Student: The target is the ATP-dependent dethiobiotin synthetase BioD from Actinomycetes: MTARVVVVTGTSTGVGKTVVTAALAATATASTNGRVVVVKPVQTGTGDGSPGDAAVVHALTGCAVHELTTLDEPLAPDTAARRAGVSIPPVADHAHHIRDLAAHHDTVVVEGAGGLLVRLDAAGGTLLDLAVELAETLPVEVVVVTAAGLGTLNHTELTVDALRARGLEPAGLVIGSWPTEPDLAETCNLDDLPRVTGVPLIGVVPAGAGALARADFCAQAASWLLGF

The starting design is a 92-residue minibinder: SSKDEKAIANFKKQMKFYELMSLETRKEAYKYFLKRQAKNLGLSSDDADKNIDDAVDSISDEEDLNEAILALLRKVLRRAARRRRRRRRRRR

This is the structural model for those sequences.
């Protein structure tokens, strides 16, 4: 029996990837009664003592989270590693680690760093390269987290096109932070995002979800995601 | 089962949000949902996907959409339960 792998990417930094990752993990835990693990291949920006995404996901869900590499400066992983003078694992090492986890779990949720094409290693390997490699031997679904407004149609279409160019059809789009009082553009984007991309909108996470207590987050998470 | 009841309850909550979308967009999201449920239950095929598409496309009235989609979901869940019972009776 092979675990499913859910790769969570975003159209840019700050679109809500971490909260969507947590929501997917909480939903999978509740629905499969099985073992769920979260992987954050590379975490940057921890030098000021801020909790990394792994700590946030664990606080919201109680799920085990593997944060494989951490870098102090709040920069793209390749850039942060070059500035620190350190070697970081190539994408192939991340693929190996995730395949090992998949042998012992029902669901593996992989959270990217920044956008789809952010460089995760010195050779220029990206989350896209990781997803393509994993898809060779595991059932991989790619979830694209997108903004409600500000440029979302353009950024989402570019991200979807990059996935399709490598033979990966996104499983769906998720709006990572839906405002309490949406404006006209945000409201129109509910229809326009699936229209311009051909990819269904399969989730909408309310703004502020990341501030919920674990019990409340886990009770609500499945209601934000369609069919997970 | 309690898992099936929870799935229905969660979907009902989501349907309220999807009422913000146009009828066409809602239909496409619901097709995705139904096909995903069928696939997760081992019921997917090209014919099953086409039957879902046709059933959803045949719904012309926005007032009837949510109840019609819930009825389709219940059919998928019932078919999966019957298949599980038949497979258990055949086990050796």
């Amino acid at each position: 029996m092979t675990a499913r792998v859910v790769v969570v990417t975003g159209t840019s930094t700050g679109v809500g990837k971490t909260v969507v990752t947590a929501a997917l993990a909480a939903t999978a835990t509740a629905s499969t009664n099985g073992r769920v693990v979260v992987v954050k291949p590379v975490q940057t920006g921890t030098g000021d003592g801020s909790p990394g995404d792994a700590a946030v996901v664990h606080a919201l869900t109680g799920c085990a989270v593997h944060e494989l590499t951490t870098l102090d400066e709040p920069l793209a992983p390749d850039t942060a590693a070059r500035r620190a003078g350190v070697s970081i694992p190539p994408v192939a090492d991340h693929a190996h680690h995730i395949r090992d986890l998949a042998a012992h779990h029902d669901t593996v949720v992989v959270e990217g760093a920044g956008g789809l094409l952010v460089r995760l290693d010195a050779a220029g390997g990206t989350l896209l390269d990781l997803a393509v490699e994993l898809a060779e031997t595991l059932p991989v679904e790619v979830v694209v987290v997108t903004a409600a407004g500000l440029g979302t149609l353009n950024h989402t279409e570019l991200t979807v096109d990059a996935l399709r160019a490598r033979g990966l059809e996104p499983a769906g789009l998720v709006i990572g932070s839906w405002p309490t009082e949406p404006d006209l553009a945000e409201t129109c984007n509910l229809d326009d995002l699936p229209r311009v991309t051909g990819v269904p909108l399969i989730g909408v996470v309310p703004a502020g979800a990341g501030a919920l207590a674990r019990a409340d987050f886990c009770a609500q998470a499945a209601s934000w995601l369609l069919g997970f | 089962s309690s898992k099936d009841e929870k799935a229905i309850a969660n979907f009902k909550k989501q349907m309220k949000f999807y009422e913000l979308m146009s009828l066409e967009t809602r239909k496409e999201a619901y097709k995705y949902f139904l096909k995903r449920q069928a696939k997760n239950l081992g019921l997917s095929s090209d014919d099953a996907d086409k039957n879902i598409d046709d059933a959803v496309d045949s719904i012309s009235d926005e007032e009837d959409l949510n109840e019609a989609i819930l009825a389709l979901l219940r059919k998928v869940l019932r078919r999966a339960a019957r298949r599980r019972r038949r497979r258990r009776r055949r086990r050796r």

Where do they meet?

Tutor: The binder's first two helices and their connecting loop cover a largely hydrophobic target surface, including Leu190, Leu201 and the tail around Leu226 and Gly227, with charged Glu141 and Asp191 nearby. All structures and outcomes here are computed, not measured.

Student: What happens on swapping the binder's methionine 21 to isoleucine and arginine 36 to lysine?

Tutor: Met21, in the loop, rests on the target's Leu190 and Leu201. Arg36, in helix 2, forms a salt bridge with Glu141 near the target's Arg4, hydrogen-bonds to Gly227's backbone and touches Phe228. Predicted affinity is much lower. Isoleucine misses Leu201, while lysine keeps the salt bridge but loses the hydrogen bond and Phe228. Either swap could be responsible.

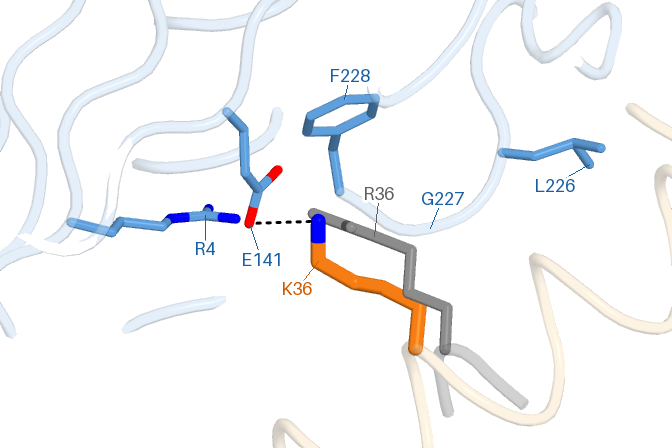
Arginine 36 to lysine near the target's Arg4, Glu141 and Gly227, with the old side chain gray, the new orange and target residues blue. The close-ups each come from a single predicted structure, whose polar contacts are dashed; the text goes by what most predictions agree on, which may be fewer bonds.

Student: And methionine 21 to isoleucine alone?

Tutor: Against the starting design, where Met21 spans both leucines, predicted affinity is lower. Ile21 touches only Leu190, probably because its branched chain lacks methionine's reach. The drop is smaller than before, suggesting that Lys36 also cost something.

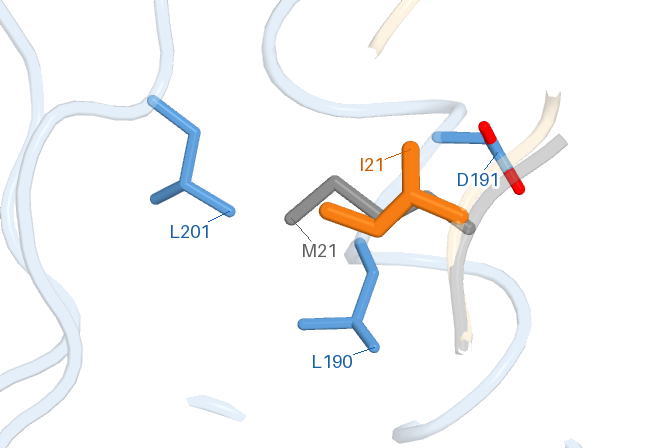
Methionine 21 to isoleucine beside the target's Leu190 and Leu201.

Student: What about lysine 75 to arginine?

Tutor: Lys75, in helix 4, has no lasting target contact. Predicted affinity is essentially unchanged. Arginine also stays off the interface and preserves the charge.

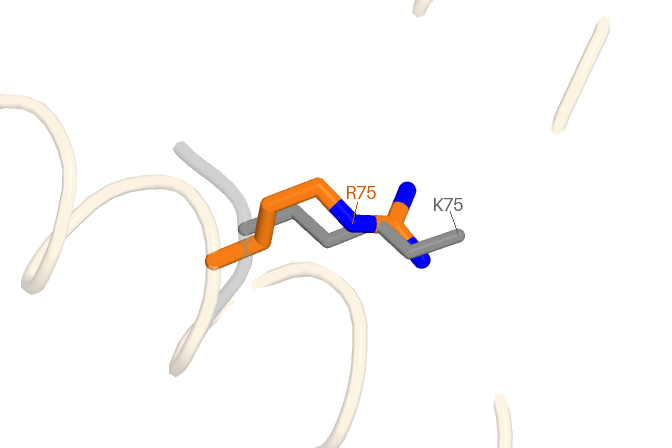
Lysine 75 to arginine, with no target residue close enough to draw.

Student: Methionine 21 to lysine?

Tutor: This replaces the same contact with Leu190 and Leu201, and predicted affinity falls sharply. No reliable binding arrangement emerges. Lysine has the length, but its charge presumably suits those leucines poorly.

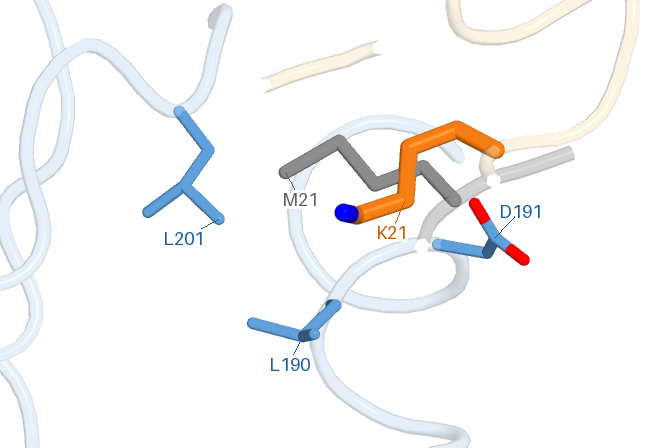
Methionine 21 to lysine near the target's Leu190, Asp191 and Leu201.

Student: How does glutamine 14 to asparagine fare?

Tutor: Gln14, in helix 1, hydrogen-bonds to the backbone of the target's Ala222 and Leu225 and lies against Ser223 and Leu226. Predicted affinity holds steady. The shorter amide retains only Leu225 and Leu226, but the binder's Asn40 gains a bond to Gly227's backbone, perhaps compensating. Gln14 stays.

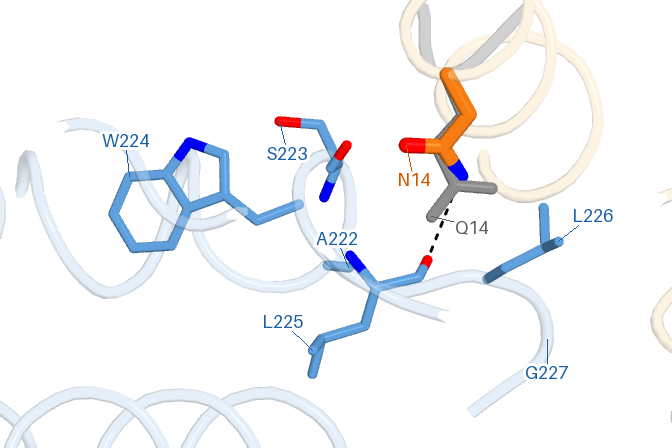
Glutamine 14 to asparagine beside the target's Ala222, Leu225 and Leu226.

Student: Leucine 20 to phenylalanine?

Tutor: Leu20, in helix 1, leans on the target's Leu190. The design has far lower predicted affinity. Its placement on the target becomes uncertain, so I can only infer that a rigid, bulky ring fits badly here.

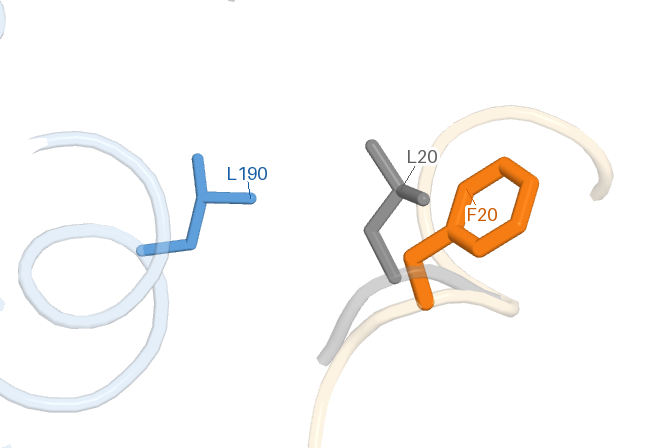
Leucine 20 to phenylalanine beside the target's Leu190.

Student: Suppose we swap asparagine 10 to aspartate and tyrosine 30 to phenylalanine.

Tutor: Asn10, in helix 1, grazes the target's Ala222, and Tyr30, in helix 2, makes no steady contact. Predicted affinity is higher, and both swaps carry forward in the best design so far. Asp10 settles against Ala222 and Ser223, while Phe30 remains off the interface. That closer fit may help, but neither swap is tested alone.

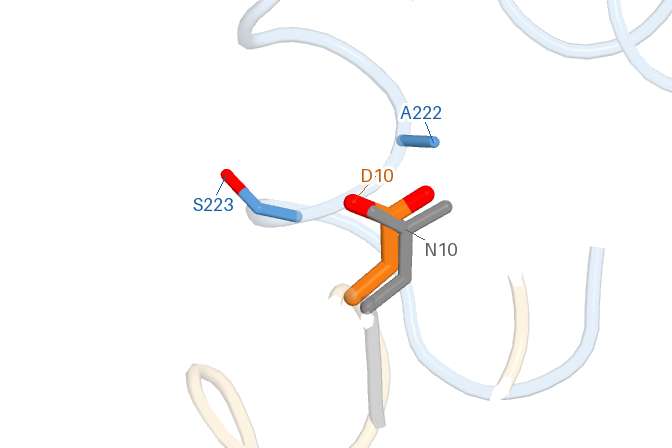
Asparagine 10 to aspartate beside the target's Ala222 and Ser223.

Student: What about alanine 29 to glutamate with arginine 36 to lysine?

Tutor: Ala29, in helix 2, brushes the target's Leu201 and Leu226, and Arg36 engages Glu141 and Gly227. Compared with the best design so far, predicted affinity is much lower. Glu29 meets Pro200 and hydrogen-bonds to Leu201's backbone, while Lys36 keeps Glu141 but loses Gly227. A charge in hydrophobic surroundings, the shorter lysine, or both may be costly.

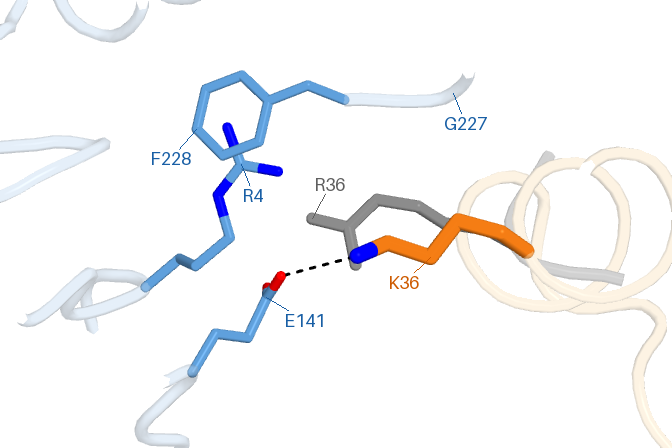
Arginine 36 to lysine near the target's Glu141 and Gly227.

Student: Phenylalanine 11 to tyrosine, plus threonine 25 to glutamate?

Tutor: Phe11, in helix 1, sits on the target's Leu226, and Thr25, in helix 2, hydrogen-bonds to Asp191. Predicted affinity drops steeply. Tyr11 leaves Leu226, Glu25 touches Asp191 and Pro194 without that bond, and the binder's Phe17 loses Trp178 and Leu190. Repulsion between the acids is plausible, though the swaps cannot be separated.

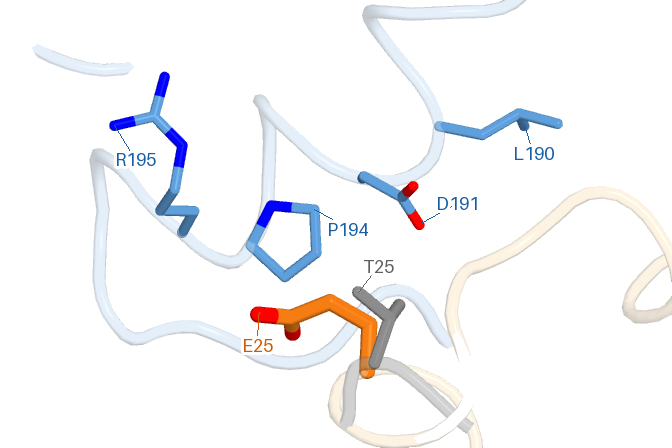
Threonine 25 to glutamate near the target's Asp191 and Pro194.

Student: And phenylalanine 33 to serine?

Tutor: Phe33, in helix 2, covers the target's Leu226 and Gly227. The result is much lower predicted affinity. Serine still touches Leu226 and adds a hydrogen bond to Gly227's backbone, but the binder's Phe11 loses Leu226. The ring's bulk probably supports the packing here.

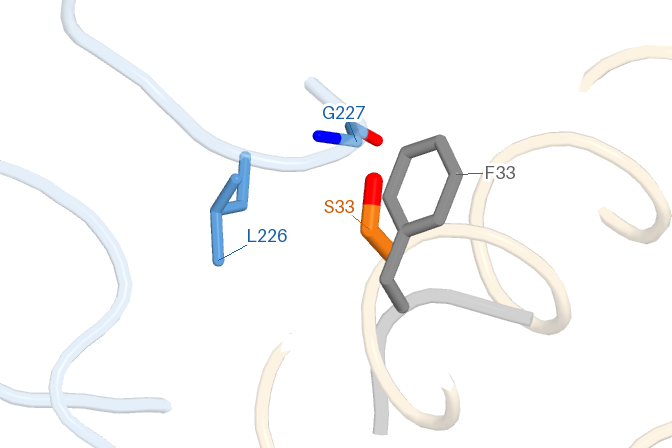
Phenylalanine 33 to serine beside the target's Leu226 and Gly227.

Student: What does threonine 25 to arginine do?

Tutor: It replaces the hydroxyl that bonds to the target's Asp191, and predicted affinity is lower. Arginine touches Asp191, Pro194 and Arg195 but forms no salt bridge. Long side chains of either charge lose the hydrogen bond, suggesting that threonine's short reach suits this spot.

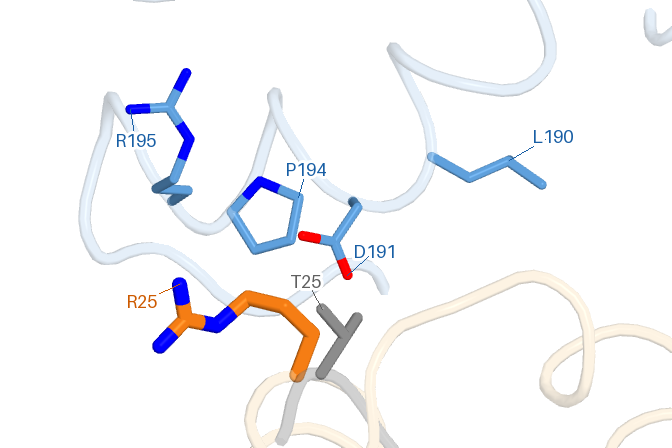
Threonine 25 to arginine near the target's Asp191, Pro194 and Arg195.

Student: Leucine 20 to methionine with asparagine 40 to aspartate?

Tutor: Leu20 contacts the target's Leu190, while Asn40, in helix 2, skims Gly227. Predicted affinity stays about level, so neither swap is kept. Met20 holds Leu190, Asp40 only grazes Arg4 and Gly227, and the binder's Asp10 loses Ser223. Flexible methionine seems to fit where phenylalanine does not.

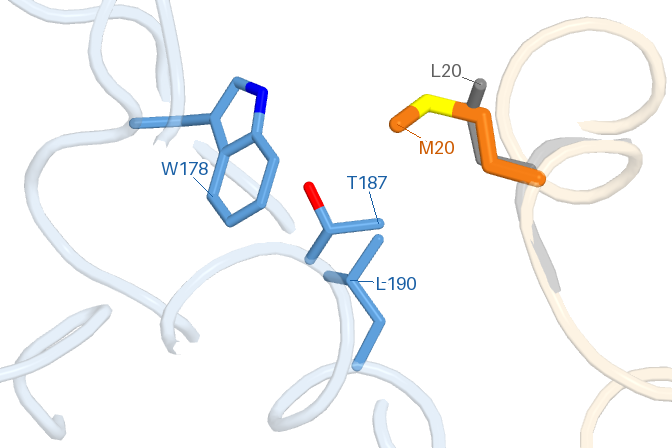
Leucine 20 to methionine near the target's Trp178 and Leu190.

Student: How about phenylalanine 33 to histidine?

Tutor: The old ring lies over the target's Leu226 and Gly227. Predicted affinity is higher, making this the best design so far. His33 keeps Leu226 and hydrogen-bonds to Gly227's backbone. The binder's Arg36 gives up its own bond there and packs against Arg4, while Tyr32 gains a bond to Glu141 and contact with Gly227. Histidine likely combines the hydrogen bond serine offers with the ring serine lacks.

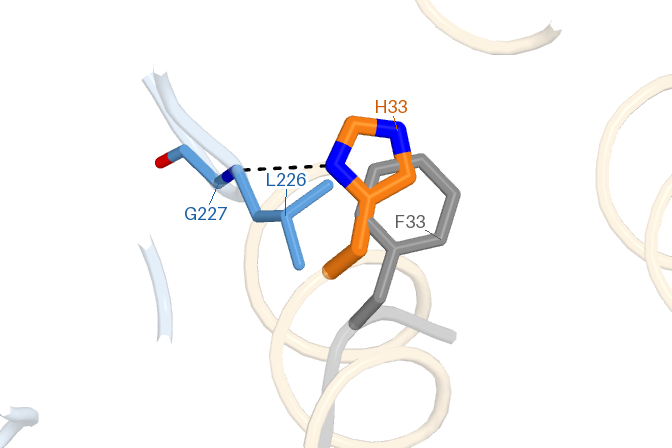
Phenylalanine 33 to histidine beside the target's Leu226 and Gly227.

Student: Tyrosine 18 to phenylalanine?

Tutor: Tyr18, in helix 1, rests on the target's Leu226 and hydrogen-bonds to Leu201's backbone. Without its hydroxyl, predicted affinity is far lower. The ring keeps Leu226, but the bond disappears, as do the binder's Asp10 contacts and Tyr32's bond to Glu141. The hydroxyl may help position both helices.

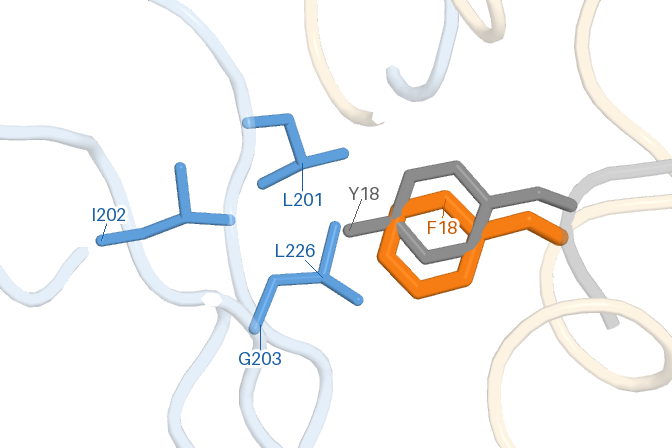
Tyrosine 18 to phenylalanine near the target's Leu201 and Leu226.

Student: What of methionine 21 to isoleucine with glutamine 37 to leucine?

Tutor: Met21 bridges the target's Leu190 and Leu201, and Gln37, in helix 2, now only brushes Gly227 and Phe228. Predicted affinity ends up much lower. Ile21 touches Leu190 and Asp191 but again misses Leu201, and Leu37 finds no stable contact. The binder's Tyr32 loses its Glu141 bond, and Gln14 shifts its Ala222 bond to Trp224. Isoleucine probably contributes, given its earlier effect, but leucine's share is unclear.

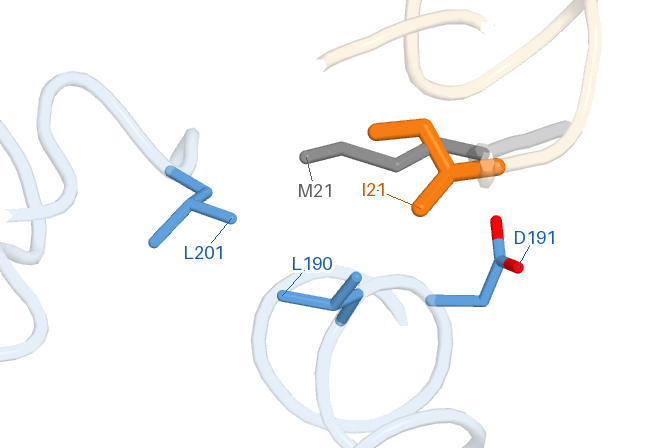
Methionine 21 to isoleucine near the target's Leu190, Asp191 and Leu201.

Student: And lysine 39 to glutamate?

Tutor: Lys39, in helix 2, has no persistent target contact. Predicted affinity hardly moves, and the swap is not kept. Glutamate makes no steady contact either, which probably explains why reversing the charge matters so little.

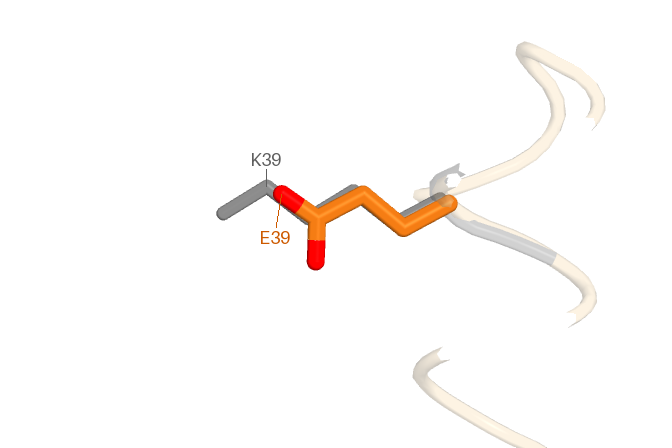
Lysine 39 to glutamate, with no target residue close enough to draw.

Student: Which design is best overall?

Tutor: The one carrying Asp10, Phe30 and His33, with a confidently modelled interface and much higher predicted affinity than the start: SSKDEKAIADFKKQMKFYELMSLETRKEAFKYHLKRQAKNLGLSSDDADKNIDDAVDSISDEEDLNEAILALLRKVLRRAARRRRRRRRRRR

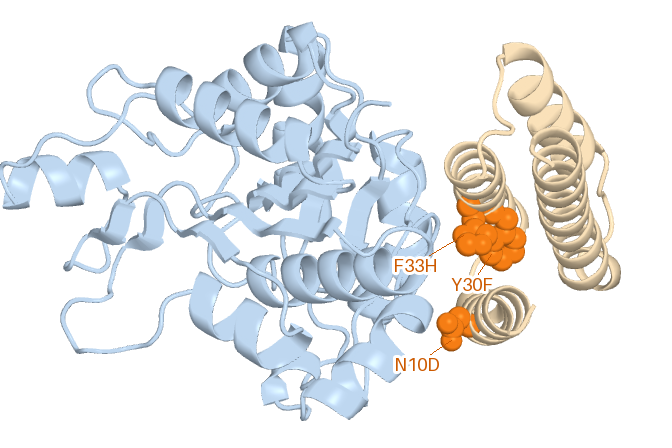
The final complex, with the target pale blue, the binder pale orange and side chains that differ from the start as orange spheres.

Student: So what does this target want from a binder?

Tutor: The predictions favor hydrophobic packing joined to well-placed hydrogen bonds, often to the target's backbone. They favor long, uncharged Met21 across Leu190 and Leu201, a non-aromatic hydrophobe at 20, Tyr18's hydroxyl on Leu201's backbone, and Thr25 bonded to Asp191. At the target's tail, they favor a hydrogen-bonding ring at 33 and accept either amide at 14. Asp10 with Phe30 is supported only as a pair, and keeping Phe11, Ala29 and Arg36 rests on combined swaps. The binder's Phe17, Ser22 and Tyr32 also carry the modelled interface but are never varied.

The predictions argue against isoleucine or lysine at 21, phenylalanine at 18 or 20, serine at 33, long charged side chains at 25, and probably lysine at 36.